# Mutating an antibody Fv against a Bacteroidota ferredoxin-type protein

The binder covers two helices and a neighbouring loop of a 4Fe-4S ferredoxin-type domain-containing protein from Bacteroidota, a surface that mixes aromatic and charged side chains. Nothing here is measured: structures and binding effects alike are computed predictions.

Target sequence: MIKKRYILNFPPQSGDKAFTYHLVKEYDIRINILKAEVYPGKRGSLLLELQGKKENIEKGVEYIKSHKITCESLDKRIRWKEEKCIDCGNCTAVCFAGALNMDKQSWELEFDKSKCVVCELCIPACPLNLFEIDFR

Starting Fv: VH: QVQLQQSGPGLVKPSQTLSLTCTVAGGSVSNLDSQWSWIRQPAGKGLEWIGRINALGIAYYNPSLKSRVTISVDTSKNQFSLRLSSVTAEDTAVYYCARGEIPFWEPDLGMDVWGKGTTVTVSS VL: AIRMTQSPSSLSASVGDRVTITCQASQDINNELNWYQQKPGKAPKLLIYVADNLETGVPSRFSGSGFGTDFTFTISSLQPEDIATYYCQQSYSRYSTFGQGTKLEIK

Folding the sequences together gives this model.
């Protein structure tokens, strides 16, 4: 059993979400929808977390791709441009995972990447735009 | 106009393996919006679902037969096949292959294309 | 495994009669139930899919309804060519199952 995250991009006029039903039922994959942006007549996107046997996930992704849906594996992380930080602490207010904290002595921002869950709330919270998604 | 053409022996000895093949004509076994199924029917009895497979090898079998059943796909020959091991007289039946549709955007739509059936007798 | 129970097991009716066959699932299967007709010596033929959708080329006298566990198949005006055995089949599970069948005869 493994967990992998994928971003899916749909062409305009994507239909119902029955393909997620087929992934669960036919490919024995558990699905968690982490983010969705779907609008009539526009490109849609989904951020999915798939859990299952490695081979089933690979086959499920092949099934998705066969329908002209882009499906990219996400090993994404948050990148912080530490050298430009002014230690304002605004991002610590939105970081519920506790990855971003102010040091109590120096009053400098600290980022513990091991605690980061890549929720992206820090990106809009930084007035200098020092956080970004880094795909590795 | 998808059609299913069945082939395989009509007589099998007890304890041997029954092997049947279904050839897809007018379509492709590689179509991932399709499921390829085997169903059997003993004389005078009802239909018994054996199992199904898709082109990527994802297969599900009737739990009562699971230990003896293998369904496979050969995309190069546009075929799918049934193997049923250790047969007894209770496996004597007409065997059907069938296509079911599972469109990407819709639920399973039932089995709309059937082979003509192969009568299999298990006898010494 | 989801059991499908058809009623009645056999039925005799006259030409022009309204015929009703029921199918009960052992658990909720939403609307994912199909109906097949099988004439003697022939393969089954799909008549109705997903509870109430008529397959292409099937006469409008055939209909289906139901949701959950209780499903109904109806022939509004029985014709001589409708002599057959009728099967329900659930496609809700990875492990599909058929009802035991209903044999329909003309009086």
């Amino acid at each position: 059993m493994i967990k992998k995250r994928y971003i899916l991009n749909f062409p305009p006029q994507s239909g119902d979400k029955a393909f997620t039903y087929h992934l669960v039922k036919e490919y024995d994959i558990r699905i968690n929808i982490l983010k969705a942006e779907v609008y009539p007549g526009k490109r849609g996107s989904l951020l999915l977390e798939l859990q299952g046997k490695k081979e089933n996930i690979e086959k499920g992704v092949e099934y998705i791709k066969s329908h002209k849906i882009t499906c990219e594996s996400l090993d994404k992380r948050i990148r912080w441009k530490e050298e430009k930080c002014i230690d304002c602490g605004n991002c610590t207010a939105v970081c519920f995972a506790g990855a971003l904290n102010m040091d109590k002595q120096s009053w400098e921002l600290e980022f513990d990447k091991s605690k980061c869950v890549v929720c992206e709330l820090c990106i809009p919270a930084c007035p200098l735009n020092l956080f970004e998604i880094d795909f590795r | 106009q998808v059609q299913l053409q069945q082939s395989g022996p009509g007589l099998v000895k007890p304890s041997q393996t029954l092997s049947l093949t279904c050839t897809v004509a007018g379509g492709s076994v590689s179509n991932l919006d399709s499921q390829w199924s085997w169903i059997r029917q003993p004389a005078g009895k009802g239909l018994e679902w054996i199992g199904r497979i898709n082109a990527l090898g994802i297969a599900y079998y009737n739990p009562s037969l699971k230990s003896r059943v293998t369904i496979s796909v050969d995309t190069s020959k546009n075929q799918f096949s049934l193997r049923l091991s250790s047969v007894t007289a209770e496996d004597t039946a007409v065997y059907y292959c069938a296509r079911g549709e599972i469109p990407f955007w819709e639920p399973d739509l039932g089995m709309d294309v059937w082979g003509k059936g192969t009568t299999v007798t298990v006898s010494s | 495994a989801i059991r499908m129970t058809q009623s009645p097991s056999s039925l005799s009716a006259s030409v022009g009669d309204r015929v009703t066959i029921t199918c009960q699932a052992s658990q909720d299967i939403n609307n994912e139930l199909n109906w097949y007709q099988q004439k003697p010596g022939k393969a089954p033929k799909l008549l109705i899919y997903v509870a109430d959708n008529l397959e292409t080329g099937v006469p409008s006298r055939f209909s289906g309804s139901g949701f959950g566990t209780d499903f109904t198949f109806t022939i509004s005006s029985l014709q001589p060519e409708d002599i057959a055995t009728y099967y329900c089949q659930q496609s809700y599970s990875r492990y599909s199952t058929f009802g035991q069948g209903t044999k329909l005869e003309i009086k």

Binder residues carry H: (heavy) or L: (light), and target residues have no prefix. Numbering is sequential along each chain.

## Threonine in place of H:Ile102, aspartate in place of L:Ser96

H:Ile102, in CDR-H3, packs on His22; L:Ser96, in CDR-L3, has no steady target contact. Note on the pair: predicted binding goes up, and this becomes the running best.

Threonine only grazes His22 and Tyr63, and aspartate makes no lasting contact. Glu26 trades its salt bridge with H:Arg52 for a hydrogen bond with H:Asn54 and closer packing. Neither mutation can be credited alone.

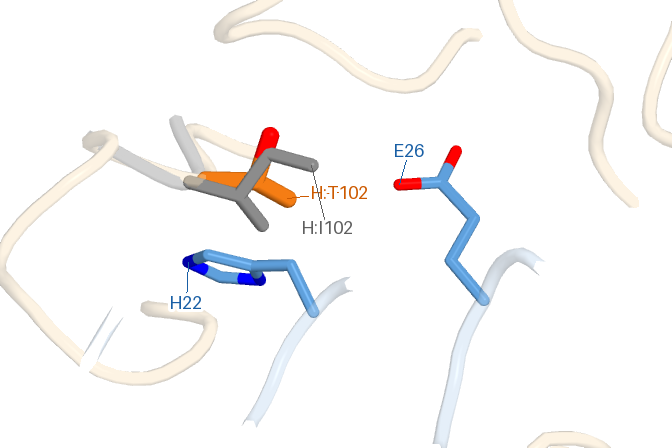
Threonine in place of H:Ile102 near His22 and Glu26, with the old side chain gray, the new one orange and target residues blue. Only one of the repeated predictions is pictured each time, with dashes for its possible hydrogen bonds; the discussion ignores those that don't recur across predictions.

## Glutamine in place of H:Asp108, aspartate in place of L:Tyr92

H:Asp108, in CDR-H3, hydrogen-bonds to His22 and forms a salt bridge with Lys25, which L:Tyr92 brushes. Binding is evaluated for the pair, which hurts it badly in the prediction.

Glutamine keeps only a hydrogen bond to Lys25, while the new aspartate skims Tyr21 and Lys25. Losing the charge pair is a plausible cause, though L:Tyr92 may matter too.

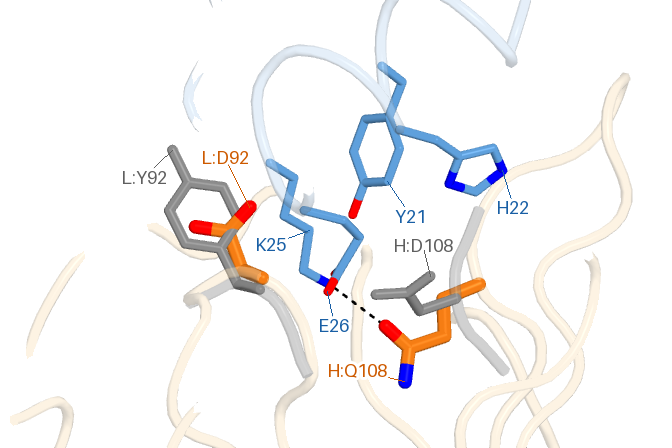
Glutamine at H:108 and aspartate at L:92, with Tyr21, His22, Lys25 and Glu26.

## Tyrosine in place of H:Gly57, serine in place of H:Thr102

H:Gly57, in CDR-H2, lies lightly against Lys59, as H:Thr102 does against His22 and Tyr63. The pair yields a binder expected to grip about as firmly as the running best, and is not kept.

Serine hydrogen-bonds to His22, while tyrosine hardly engages Lys59. A small hydroxyl side chain appears acceptable at H:102.

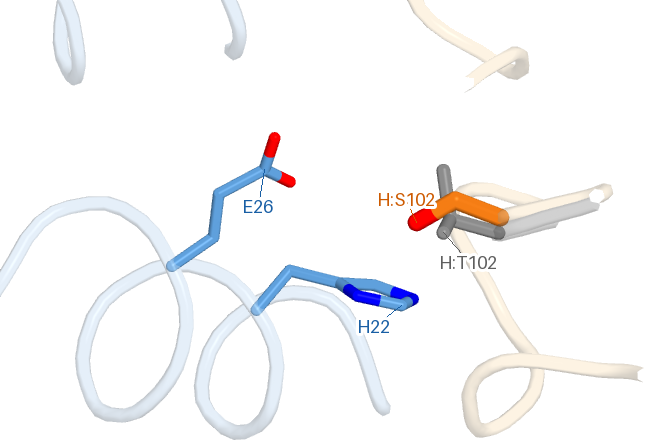
Serine in place of H:Thr102, with His22 and Glu26.

## Tyrosine in place of H:Phe104, leucine in place of L:Arg94

H:Phe104 sits against Phe19, Tyr63, His67 and Ile69. L:Arg94 forms a salt bridge with Asp28 and hydrogen-bonds to the backbone of Val24 and Lys25. Quick pass on the pair: it seems to hurt predicted binding severely.

No reliable bound arrangement emerges. Leucine cannot make arginine's polar bonds, and tyrosine brings a hydroxyl into a largely hydrophobic pocket; either could be responsible.

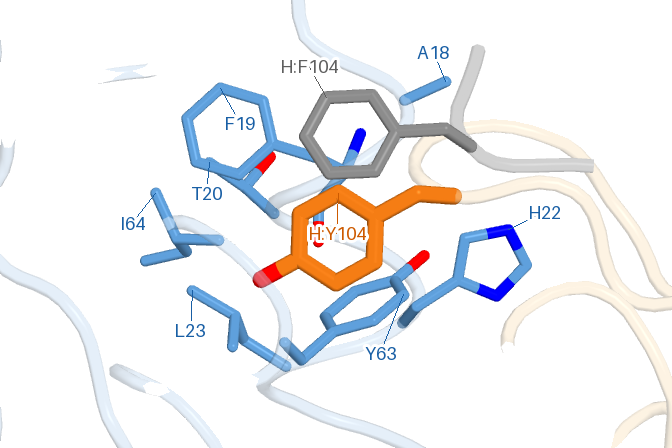
Tyrosine in place of H:Phe104, laid onto the earlier design's pose, with Phe19, His22, Tyr63 and Ile64.

## Valine in place of H:Pro107

H:Pro107, in CDR-H3, rests on Tyr21. Note on valine: computed binding goes up, giving a new running best.

Valine still rests on Tyr21, and neighbouring H:Asp108 gains a backbone hydrogen bond to it. Removing proline's ring probably lets the loop settle while preserving the hydrophobic contact.

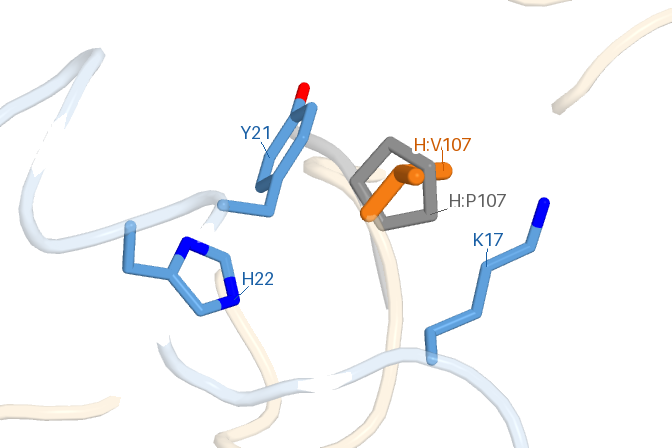
Valine in place of H:Pro107, with Lys17, Tyr21 and His22.

## Tyrosine in place of H:Asn54, tryptophan in place of H:Gly57

In CDR-H2, H:Asn54 hydrogen-bonds to Glu26 and Tyr27, and H:Gly57 grazes Lys59. Binding is evaluated for the pair, which is predicted to hurt it.

Tyrosine leans on Glu26 without either bond, and tryptophan finds no stable partner. Other packing on Glu26 and Tyr63 is lost, suggesting that the added bulk disturbs the fit.

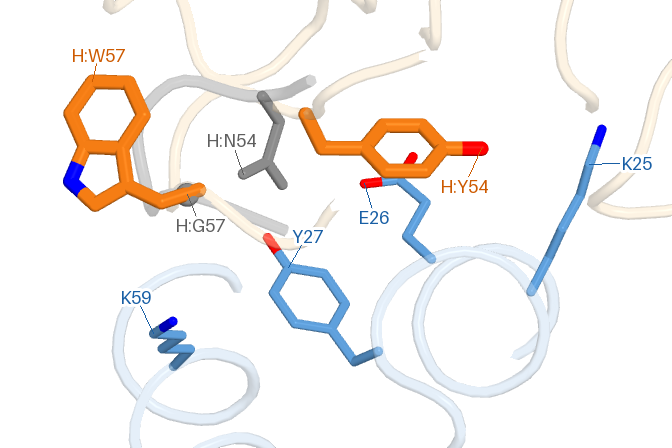
Tyrosine at H:54 and tryptophan at H:57, with Lys25, Glu26, Tyr27 and Lys59.

## Leucine in place of H:Thr102, aspartate in place of H:Glu106

H:Thr102 brushes His22 and Tyr63. H:Glu106 makes a backbone hydrogen bond to His22 and lies near the like-charged Asp16. The pair yields a binder modelled to grip far less firmly than the running best.

Its placement is too uncertain to read contacts. Leucine may crowd His22, or the shorter acid may unsettle the loop.

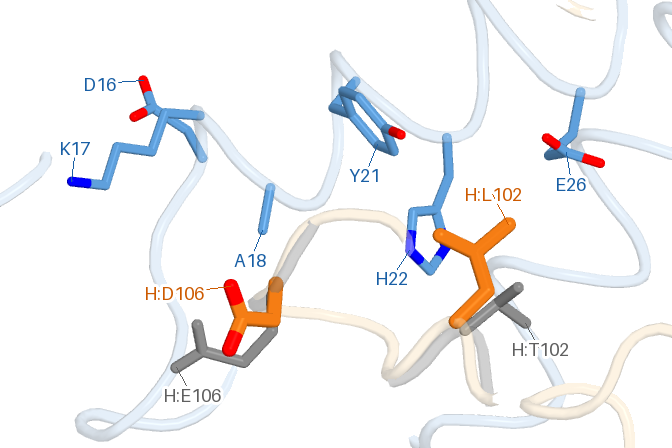
Leucine at H:102 and aspartate at H:106, with Asp16, Lys17, Tyr21 and His22.

## Histidine in place of H:Gln35

H:Gln35, in CDR-H1, packs and hydrogen-bonds against Glu26. Quick pass on histidine: it seems to hurt computed binding.

The ring scarcely reaches Glu26, and H:Trp105 loses its packing on Phe10. Glutamine's flexible amide is probably better placed to meet the carboxylate.

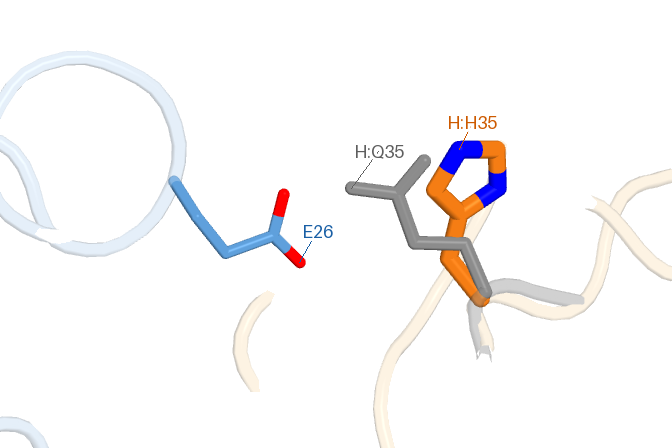
Histidine in place of H:Gln35, with Glu26.

## Arginine in place of H:Tyr60, isoleucine in place of H:Thr102

H:Tyr60, in CDR-H2, lies on Glu26 and hydrogen-bonds to its backbone; H:Thr102 skims His22 and Tyr63. Note on the pair: predicted binding goes down sharply.

The complex cannot be modelled with confidence. The starting design accommodates isoleucine, so suspicion falls more on losing the tyrosine, though that mutation is not isolated.

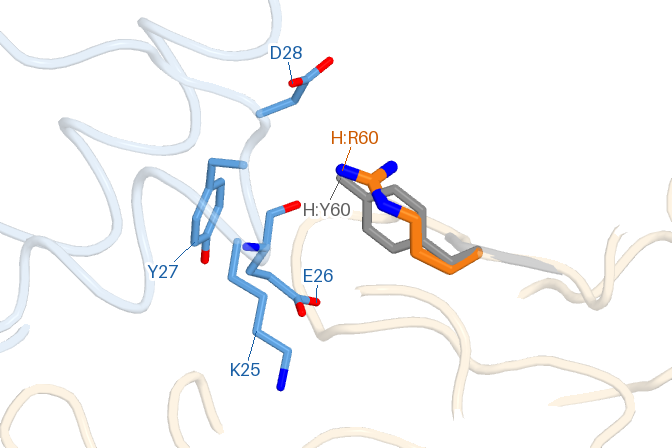
Arginine in place of H:Tyr60, laid onto the earlier design's pose, with Lys25, Glu26, Tyr27 and Asp28.

## Methionine in place of H:Phe104

H:Phe104 contacts Phe19, Tyr63, Ile64, His67 and Ile69. Binding is evaluated for methionine, which is predicted neither to help nor to hurt, so the running best stands.

Methionine keeps all these partners except Ile64, and H:Trp105 picks up Ala18. The pocket apparently does not require an aromatic ring.

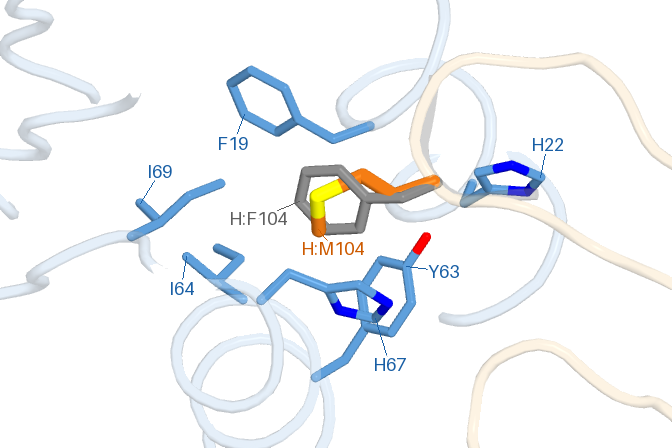
Methionine in place of H:Phe104, with Phe19, Tyr63, Ile64, His67 and Ile69.

## Glutamate in place of L:Ser93, phenylalanine in place of L:Arg94

L:Ser93 grazes Lys25, while L:Arg94 holds Asp28 and the backbone of Val24 and Lys25. The pair yields a binder expected to grip much less firmly than the running best.

No dependable pose is found. Both mutants lacking L:Arg94 fare this way, which points to its salt bridge and hydrogen bonds, although each carries another mutation.

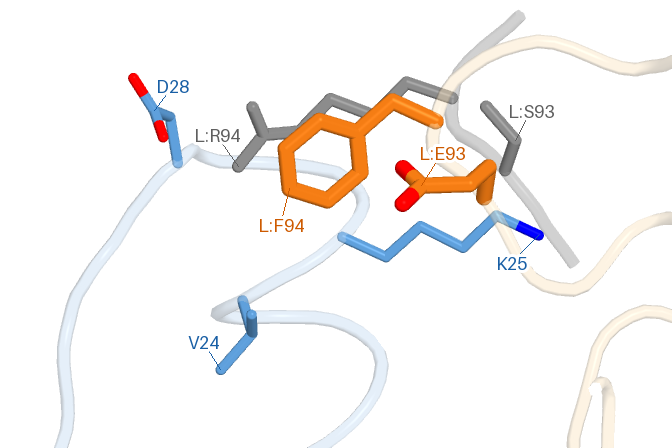
Glutamate at L:93 and phenylalanine at L:94, with Val24, Lys25 and Asp28.

## Valine in place of H:Thr102

H:Thr102 makes only glancing contact with His22 and Tyr63. Quick pass on valine: it seems to hurt modelled binding.

Valine packs on His22, but H:Asp108 loses its backbone bond to Tyr21 and H:Trp105 leaves Phe10. Since valine and threonine are similar in shape, the hydroxyl probably matters, consistent with serine being tolerated.

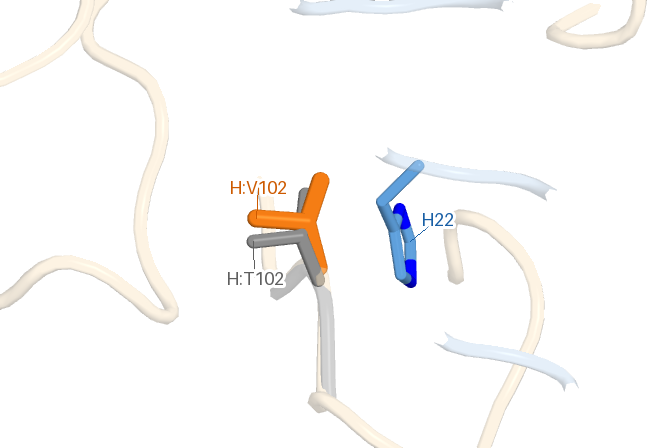
Valine in place of H:Thr102, with His22.

## Aspartate in place of H:Glu101, leucine in place of H:Phe104

H:Glu101, in CDR-H3, has no persistent target contact; H:Phe104 occupies the pocket between Phe19 and Tyr63. Note on the pair: predicted binding goes up, and both mutations enter the running best.

Aspartate also stays clear of the target. Leucine packs on Phe19, Tyr63 and His67 and makes a backbone hydrogen bond to His22. H:Trp105 gains backbone-to-backbone bonds with Asp16 and Lys17, plus packing on Ala18, while some Glu26 and Tyr21 contacts fade. The smaller side chains may let CDR-H3 lie closer to the target's loop.

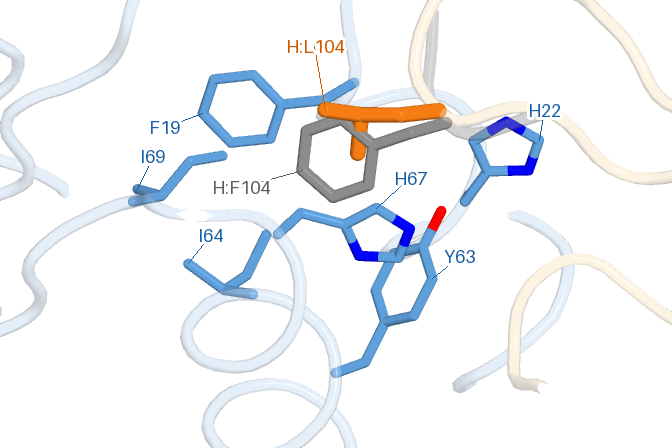
Leucine in place of H:Phe104, with Phe19, His22, Tyr63 and His67.

## Phenylalanine in place of H:Leu32

H:Leu32, in CDR-H1, packs on Tyr63. Binding is evaluated for phenylalanine, which hurts it greatly in the prediction.

The ring keeps Tyr63 and adds Ser66. H:Asn54 regains its bond to Glu26, while L:Tyr92 loses a backbone bond to Lys25. These changes do not explain so large a drop.

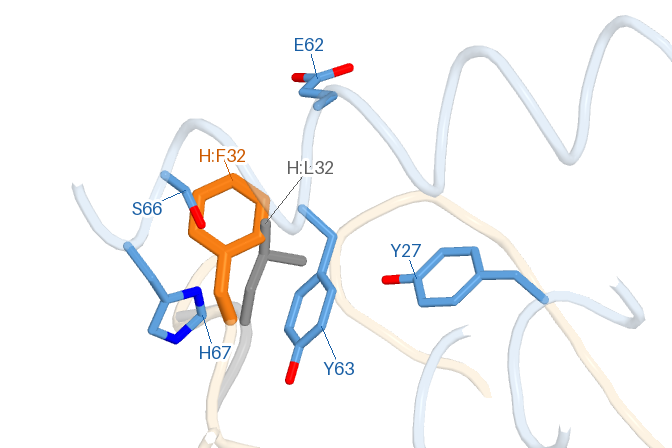
Phenylalanine in place of H:Leu32, with Tyr27, Glu62, Tyr63, Ser66 and His67.

## Aspartate in place of H:Thr102, phenylalanine in place of H:Trp105

H:Thr102 brushes His22 and Tyr63. H:Trp105 spreads across Phe10, Gln13 to Gly15, Ala18 and Phe19, and bonds through its backbone to Asp16 and Lys17. The pair yields a binder predicted to grip far less firmly than the running best.

Its position on the target is unresolved. Phenylalanine may cover too little surface, or another negative charge may strain an already acidic CDR-H3.

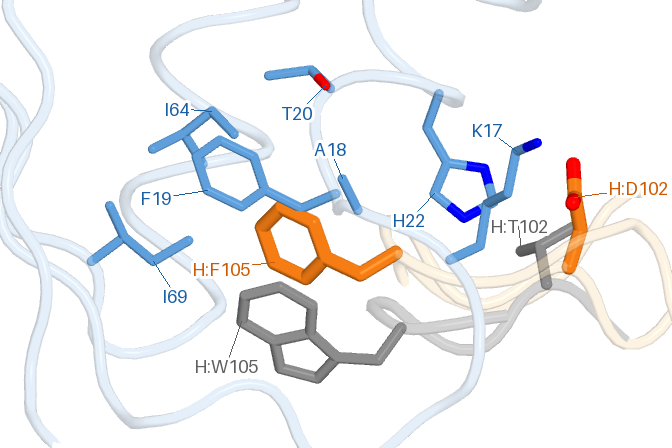
Phenylalanine at H:105 and aspartate at H:102, laid onto the earlier design's pose, with Lys17, Ala18, Phe19 and His22.

## Phenylalanine in place of H:Leu104, proline in place of H:Val107

H:Leu104 contacts Phe19, His22, Tyr63 and His67; H:Val107 rests on Lys17 and Tyr21. Quick pass on restoring both original residues: it seems to hurt computed binding.

Phenylalanine reaches Ile64 and Ile69 again, but proline misses Lys17, and H:Trp105 loses Ala18 and its bonds to Asp16 and Lys17. H:Asp101 remains, so it apparently cannot sustain that loop arrangement alone.

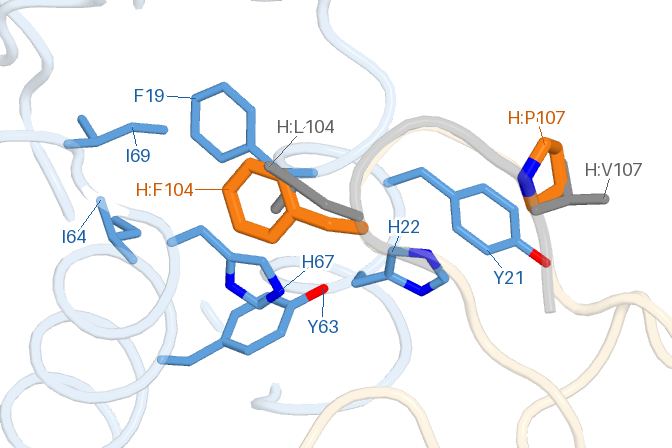
Phenylalanine at H:104 and proline at H:107, with Phe19, Tyr21, Tyr63, Ile64 and Ile69.

## Arginine in place of H:Leu56

H:Leu56, in CDR-H2, nestles among Tyr27, Lys59, Glu62 and Tyr63, with a backbone hydrogen bond to Lys59. Note on arginine: expected binding goes down steeply.

No trustworthy pose results. Although Glu62 offers an opposite charge, arginine probably fits poorly against the tyrosines and may be repelled by Lys59.

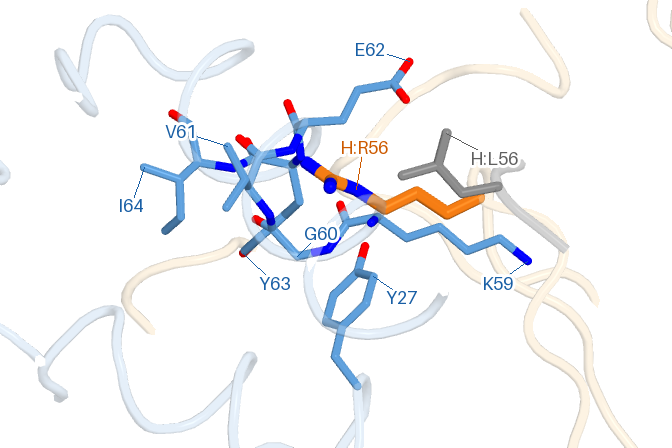
Arginine in place of H:Leu56, laid onto the earlier design's pose, with Tyr27, Lys59, Glu62 and Tyr63.

## The resulting design and what the target wants

The best design overall carries H:Asp101, H:Thr102, H:Leu104, H:Val107 and L:Asp96. It is predicted to bind far better than the start, with moderate confidence in the modelled interface.

Its sequence: VH: QVQLQQSGPGLVKPSQTLSLTCTVAGGSVSNLDSQWSWIRQPAGKGLEWIGRINALGIAYYNPSLKSRVTISVDTSKNQFSLRLSSVTAEDTAVYYCARGDTPLWEVDLGMDVWGKGTTVTVSS VL: AIRMTQSPSSLSASVGDRVTITCQASQDINNELNWYQQKPGKAPKLLIYVADNLETGVPSRFSGSGFGTDFTFTISSLQPEDIATYYCQQSYSRYDTFGQGTKLEIK

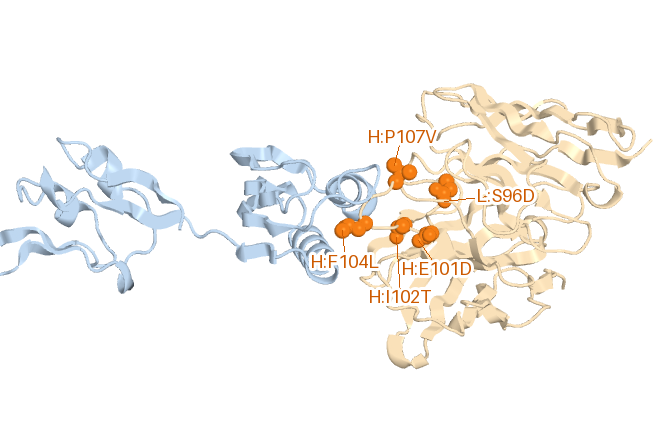
The whole final complex, with the target pale blue, the binder pale orange and side chains that differ from the start as orange spheres.

The predictions favor a CDR-H3 that follows the target from Asp16 to His22: a small hydroxyl side chain at H:102, a hydrophobic one at H:104, and valine over proline at H:107. They also support keeping tryptophan at H:105, aspartate at H:108 against Lys25 and arginine at L:94 against Asp28, though these are tested only in paired mutants.

Around Glu26 and Tyr27, they favor the hydrogen bonds of H:Gln35 and, less certainly, H:Asn54 and H:Tyr60. Beside Tyr63, leucine suits both H:32 and H:56. They argue against an aromatic ring at H:32, arginine at H:56, a purely hydrophobic side chain at H:102, and trading salt bridges or hydrogen bonds for bulk.